# Substitutions in a minibinder against a blue copper domain protein

The starting design was a 65-residue helical minibinder that sat with its first two helices against a blue (type 1) copper domain-containing protein from Marinifilaceae. All structures and effects described here were computed, and none was confirmed by experiment.

Target sequence: MKKIQTLLMLIALAFFTACSGGGGSDPDPDPGPGPGPGPVTPDFTVRVSVKTSAHPYFQTGHSEGFTINGEQGKELTLTRGTTYTFSVSTPGHPFYISTSTVGGGSGEVTNGVTNSMTTSGTLSFTPNGTHPDLLYYQCDIHNNMGWKINIVDP

Starting design: QLSMEEKYDDKYRMAKWYIRQKKKVGGNSAALDAELKAYAKDMPEEFLEYLRENYGDELEVLFNQ

Backbone model:
């Protein structure tokens, strides 16, 4: 029988420093490695915890759920044309934008999304005209970990 | 009777997620490997054998030292 190593997983959180504007390309000498524009505070911090009755899907689907800025299953409202950043640290729970009320890999939205299905890092989402007025954030693997994203016009 | 993918659906999806992410990265990632290994600790031996037989190359980190 082949043994599986039991080494404790070290999760390295990778912070991406997002550019502050549209002019990121620079014809001057190669800029050094490291962050681009100054420090970036993400719009949303995504973590995982055991669901409480505060989560809209409490007792439905998986026993854990996403928290957004510390709030269980926070309902989001995002504006078309604005780029939003999600700082994700959700080991074992790939985070993505979905058309599905259930998730579990269904309904992945990739248009306007970077780093979809990340467990560690920054996902960016820019809602646009191709998106319906109602989307969800979800886990690729487990059901009902996320909640609604309302998309409104500016 | 359930197939291995159906019997161990969440574990199967995690393995497939790793394979997709590794392709996106285009190479080795210690963080991805560590996450897969941690998840694999709780996989039944019959499912590990299924993964070895069907995804051994893609999941070599689990089966090659």
């Amino acid at each position: 029988m082949k043994k599986i190593q039991t080494l404790l997983m070290l999760i390295a959180l990778a912070f991406f420093t997002a550019c502050s504007g549209g002019g990121g390309s620079d014809p001057d000498p190669d800029p050094g490695p490291g962050p681009g524009p100054g420090p970036v505070t993400p719009d949303f911090t995504v973590r995982v915890s055991v669901k409480t009755s505060a989560h809209p899907y409490f007792q439905t689907g998986h026993s854990e759920g996403f928290t957004i800025n510390g709030e269980q299953g926070k309902e989001l409202t995002l504006t078309r044309g604005t780029t939003y950043t999600f700082s994700v640290s959700t080991p074992g729970h790939p985070f993505y934008i979905s058309t599905s009320t259930v998730g579990g890999g269904s309904g992945e939205v990739t248009n306007g999304v970077t780093n979809s299905m990340t467990t560690s890092g920054t996902l960016s989402f820019t809602p646009n005209g191709t998106h319906p007025d109602l989307l969800y954030y979800q886990c690729d693997i487990h059901n009902n970990m996320g909640w609604k994203i309302n998309i409104v016009d500016p | 009777q359930l197939s291995m993918e159906e019997k161990y659906d969440d574990k199967y999806r995690m393995a497939k997620w790793y394979i997709r992410q590794k392709k996106k990265v285009g190479g080795n990632s210690a963080a991805l490997d560590a996450e897969l290994k941690a998840y694999a600790k709780d996989m039944p031996e019959e499912f590990l054998e299924y993964l070895r037989e069907n995804y051994g190359d893609e999941l070599e980190v689990l089966f090659n030292q």

On binder helix 1, Arg13 and Met14 lay against target Ile141, Trp17 rested on target Pro94 and Thr119, and Arg20 formed a salt bridge with target Asp140. Arg13, Trp17 and Lys24 also hydrogen-bonded to the target backbone at Gly104, Met117 and Ser116, respectively. On helix 2, Glu35 met target Pro91, Gly92 and Thr119, while Lys41 touched target Thr6.

## L2Q

Binder Leu2, a loop residue with no stable target contact, became a polar glutamine. The mutant was predicted to bind about as tightly as the start, which remained the best design so far. Although the pose shifted, Gln2 found no partner either.

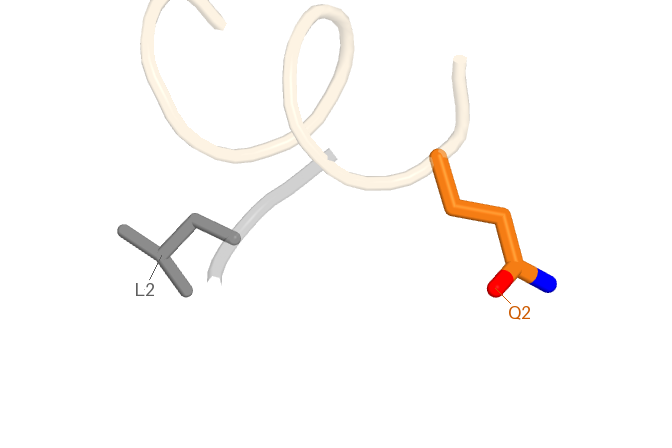
L2Q, with the old binder overlaid on the new pose and no target residue nearby; close-ups show old side chains gray, new ones orange and target residues blue. Here and below, any dashes link polar atoms that lie close in one sampled model; the text follows the consensus of the predictions, so the two can differ.

## E45R

This substitution reversed the charge of Glu45, on binder helix 3 and outside the interface. Predicted binding hardly changed, and glutamate stayed. Arg45 did not engage the target, though the binder shifted and its Asp10 gained a hydrogen bond to target His142.

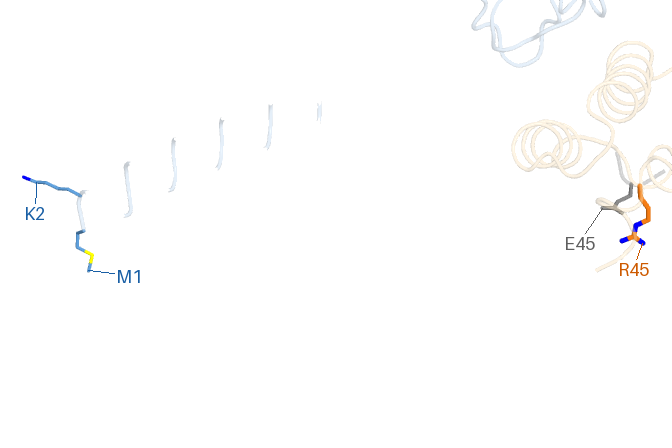
E45R, shown with target Met1 and Lys2.

## R52K

Arg52, another helix 3 residue without a lasting target contact, became lysine, keeping its positive charge. The mutant was predicted to bind much like the start and was set aside. Lys52 was equally uninvolved, and in the altered pose binder Arg13 lost its bond to target Gly104 at no evident cost.

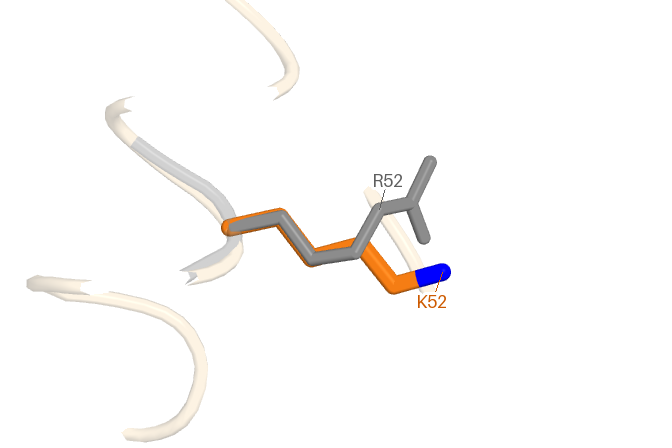
R52K, with the old binder overlaid on the new pose and no target residue nearby.

## E45Y

An aromatic tyrosine next replaced the binder's noncontacting Glu45. Again predicted binding held level, so the start was retained. The pose moved, but Tyr45 formed no stable contact. Together with the arginine result, this suggested that position 45 mattered little to the interface.

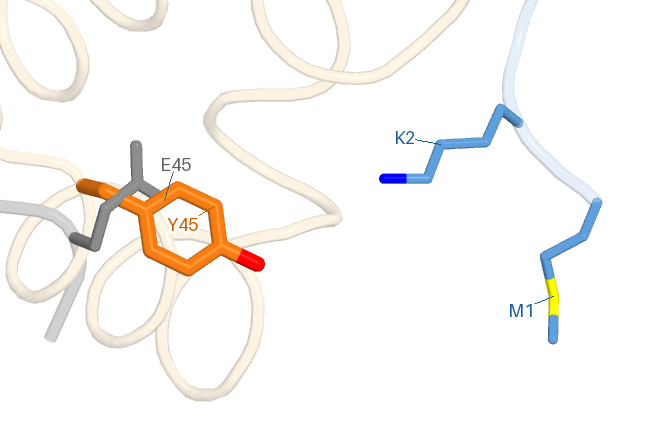
E45Y, shown with target Met1 and Lys2.

## R13K

Binder Arg13, which touched target Ile141 and bonded to the Gly104 backbone, became lysine. This mutant was predicted to bind more tightly and became the best design so far.

Lys13 still lay against Ile141 and now bonded to its backbone, while the pose shifted and binder Lys24 lost its bond to target Ser116. Lysine ends in a compact ammonium group, which may have fitted among the target's loop carbonyls more easily than arginine's broad guanidinium.

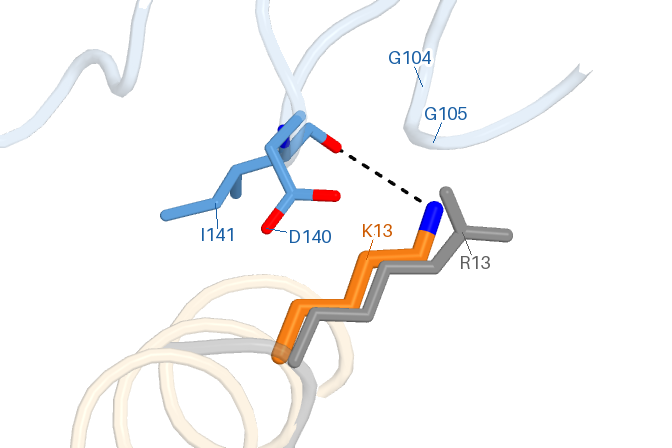
R13K, shown with target Gly104, Gly105, Asp140 and Ile141.

## K11D and M14F

On helix 1, Lys11, which had no regular target partner, became aspartate, and Met14, which touched target Ile141, became phenylalanine. The pair was predicted to tighten binding, and both were carried forward with R13K.

Asp11 formed a salt bridge with target Lys3, and Phe14 reached target Gly92 as well as Ile141. A flat ring can lie close against glycine, which has no side chain in the way. Either the charge pairing or the broader packing could have helped, since neither substitution was tested alone.

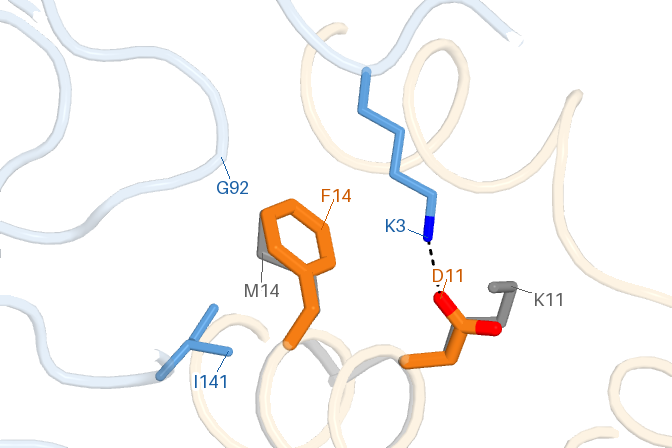
M14F and K11D, shown with target Lys3, Gly92 and Ile141.

## D10Y and R20M

Binder Asp10, then touching target Ile141 and His142 and hydrogen-bonded to the latter, became tyrosine. Arg20, the partner of target Asp140, became methionine. The mutant was predicted to bind more weakly than the best design so far and was dropped.

Tyr10 kept the packing without the hydrogen bond, and uncharged Met20 lost contact with the target. Elsewhere, binder Lys13 gained a bond to the target's Gly104 backbone, and binder Tyr39 left target Gly92. The missing salt bridge was a plausible cause, but its effect could not be separated from tyrosine's.

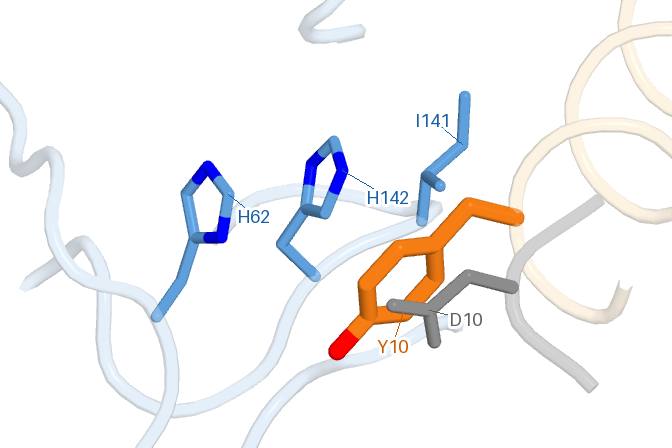
D10Y, shown with target His62, Ile141 and His142.

## K13Y and K24Q

Tyrosine replaced binder Lys13, which rested on target Ile141, and glutamine replaced Lys24, which only grazed target Ser116. Predicted binding was far weaker, and neither was kept. The mutant could not be placed reliably on the target, leaving its contacts unknown. A rigid ring may have crowded the site at position 13, although K24Q could also have contributed.

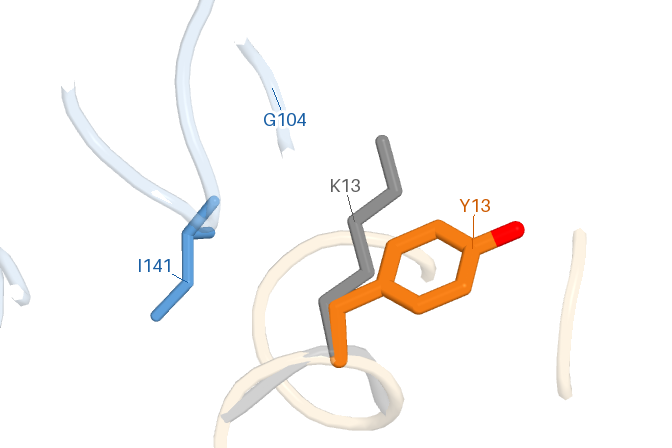
K13Y overlaid on the earlier pose, with target Gly104 and Ile141.

## E35G

Glu35 on binder helix 2 lay against target Thr119 and hydrogen-bonded to it and to the Gly92 backbone. With glycine in its place, the binder was predicted to bind far more weakly, so glutamate stayed. No dependable pose emerged. Removing the side chain probably removed a polar anchor, and glycine's flexibility may also have loosened the helix.

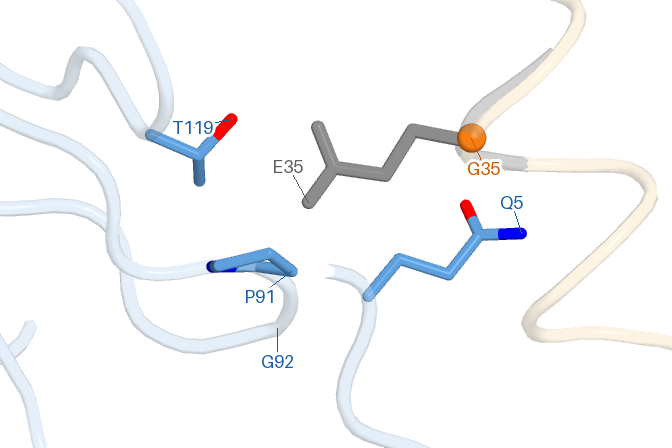
E35G overlaid on the earlier pose, with target Gln5, Pro91, Gly92 and Thr119.

## D10N

Binder Asp10, against target Ile141 and hydrogen-bonded to His142, became its neutral counterpart, asparagine. This left predicted binding essentially unchanged and was not adopted. In a shifted pose, Asn10 touched both residues without the hydrogen bond, while binder Lys13 gained one to the target's Gly104 backbone. Neither the charge nor the bond at position 10 appeared essential.

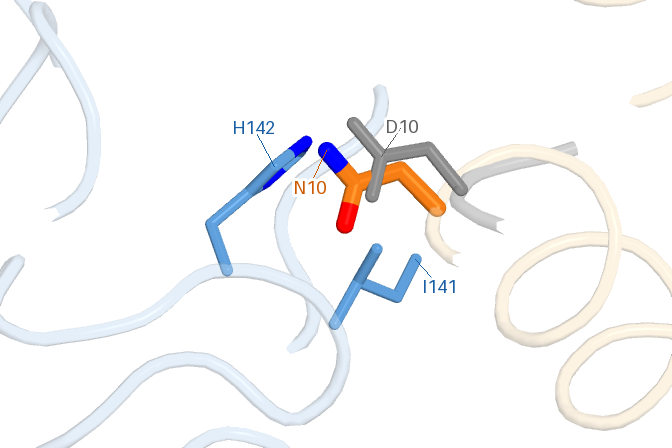
D10N, shown with target Ile141 and His142.

## K13W

Binder Lys13, lying on target Ile141, was exchanged for tryptophan. The mutant was predicted to bind far more weakly and was discarded. Its placement was too uncertain to read contacts from. This single substitution supported the inference that the space between target Gly104 and Ile141 suited a slender, positive side chain better than a bulky ring.

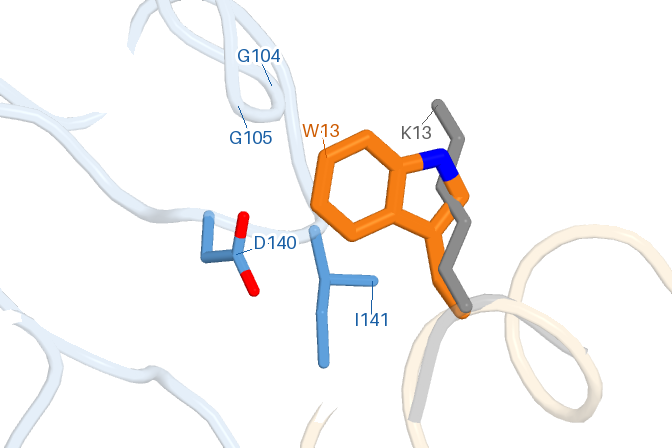
K13W overlaid on the earlier pose, with target Gly104, Gly105, Asp140 and Ile141.

## D9K

Asp9 on helix 1 had no persistent target contact, and lysine reversed its charge. Predicted to bind more tightly, this mutant became the best design so far, adding D9K to R13K, K11D and M14F.

Lys9 made no stable contact itself, but binder Lys13 now bonded to the target backbone at both Gly104 and Ile141. The benefit may therefore have been indirect, by a route the contacts did not reveal.

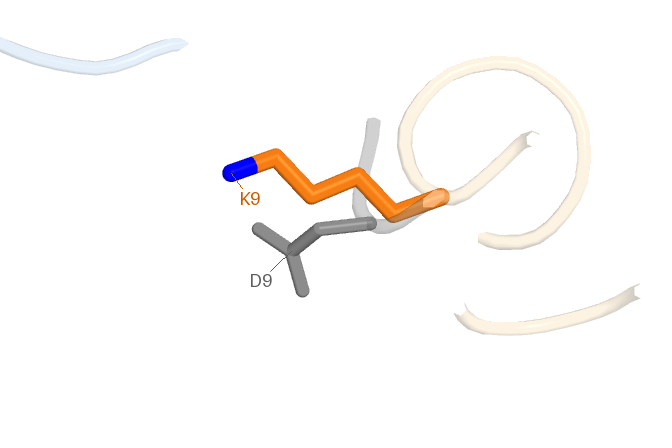
D9K, with no target residue close enough to draw.

## A38E

Ala38 on helix 2, which lacked a steady target partner, became glutamate. The mutant was predicted to bind about equally well, and alanine was retained. Glu38 also stayed unengaged, which probably explained why its added size and charge were tolerated.

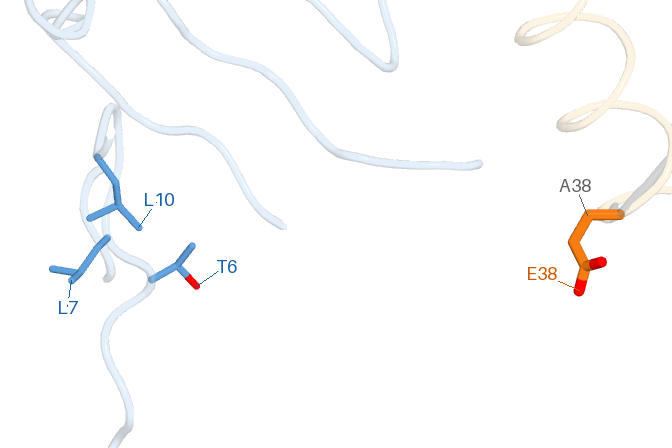
A38E, shown with target Thr6, Leu7 and Leu10.

## D10N and E35R

Asparagine again replaced binder Asp10, beside target Ile141 and His142, while arginine replaced Glu35, which bonded to target Gly92 and Thr119. Binding was predicted to be far weaker, and the pair was rejected. No trustworthy pose was obtained.

Because D10N alone had been neutral in an earlier background, E35R was the likelier cause. Arginine is longer than glutamate and donates hydrogen bonds where glutamate accepts them, so, like glycine, it presumably could not reproduce the anchor.

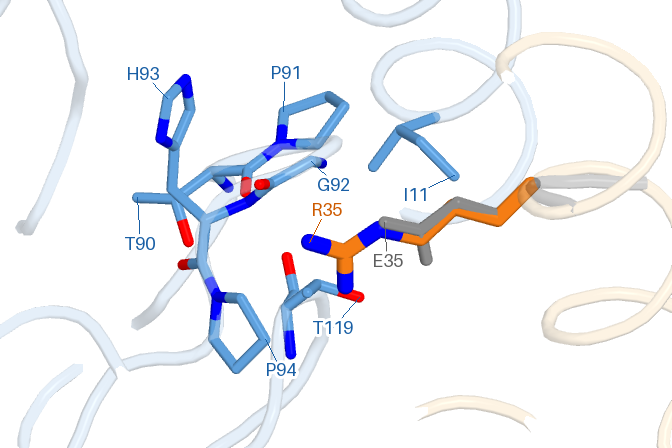
E35R overlaid on the earlier pose, with target residues including Pro91, Gly92 and Thr119.

## A30E

Glutamate replaced Ala30, a helix 2 residue outside the interface. No appreciable change in binding was predicted, and the substitution was left behind. Glu30 likewise found nothing on the target to hold.

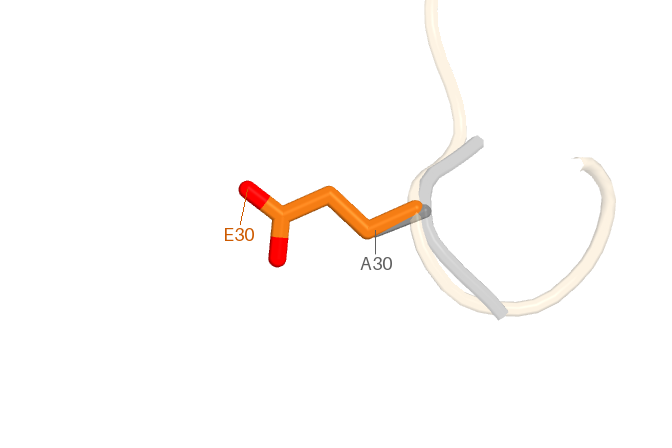
A30E, with no target residue close enough to draw.

## K13R and I19A

Binder Lys13, bonded to the target backbone at Gly104 and Ile141, returned to arginine, and noncontacting Ile19 on the same helix became alanine. The mutant was predicted to bind more weakly and was not kept.

The pose shifted, and Arg13 touched both target residues and bonded to the Ile141 backbone and target Asn143, but lacked the Gly104 bond. Ala19 remained out of contact. The result agreed with the earlier preference for lysine, though a cost from shortening Ile19 could not be excluded.

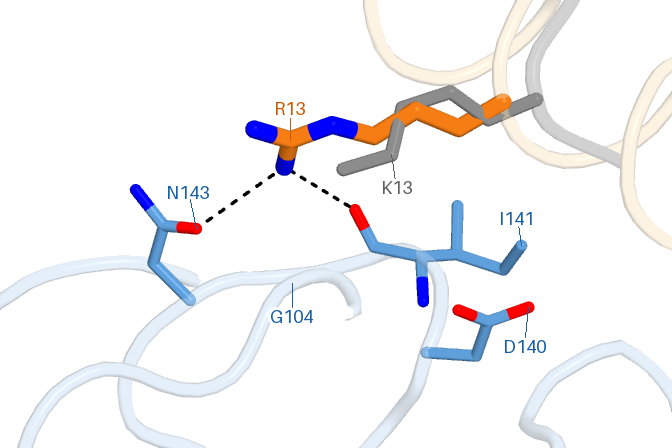
K13R, shown with target Gly104, Asp140, Ile141 and Asn143.

## What this target wants from a binder

The best design overall carried D9K, K11D, R13K and M14F. It was predicted to bind far more tightly than the start, with a confidently modelled interface.

Final design: QLSMEEKYKDDYKFAKWYIRQKKKVGGNSAALDAELKAYAKDMPEEFLEYLRENYGDELEVLFNQ

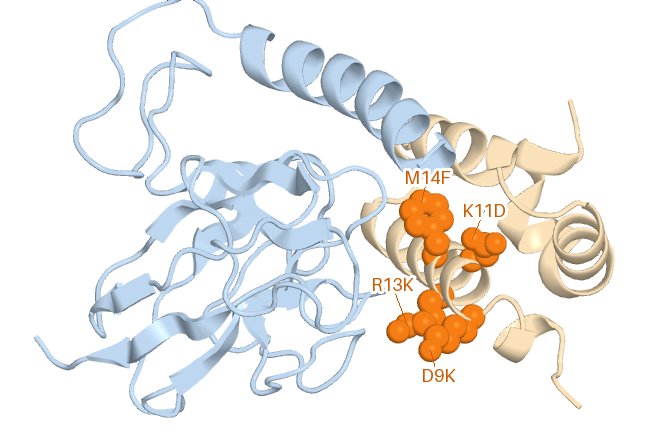
The final complex, with the target pale blue, the binder pale orange and side chains that differ from the start as orange spheres.

The predictions favored a binder that combined packing against the target's loops with hydrogen bonds to their backbone. The clearest preferences were lysine at binder position 13, reaching target Gly104 and Ile141, and glutamate at 35, bridging target Gly92 and Thr119. Phenylalanine at 14, over target Gly92 and Ile141, was favored jointly with aspartate at 11, and lysine at 9 helped without a direct contact. Position 10 accepted aspartate or asparagine.

Binder Trp17 on target Pro94 and Thr119, Arg20 at target Asp140, and Lys24 at target Ser116 completed the interface, although none was varied alone. The predictions argued against aromatic bulk at 13, glycine or arginine at 35, and combining D10Y with R20M, while the substitutions at 2, 30, 38, 45 and 52 made little difference.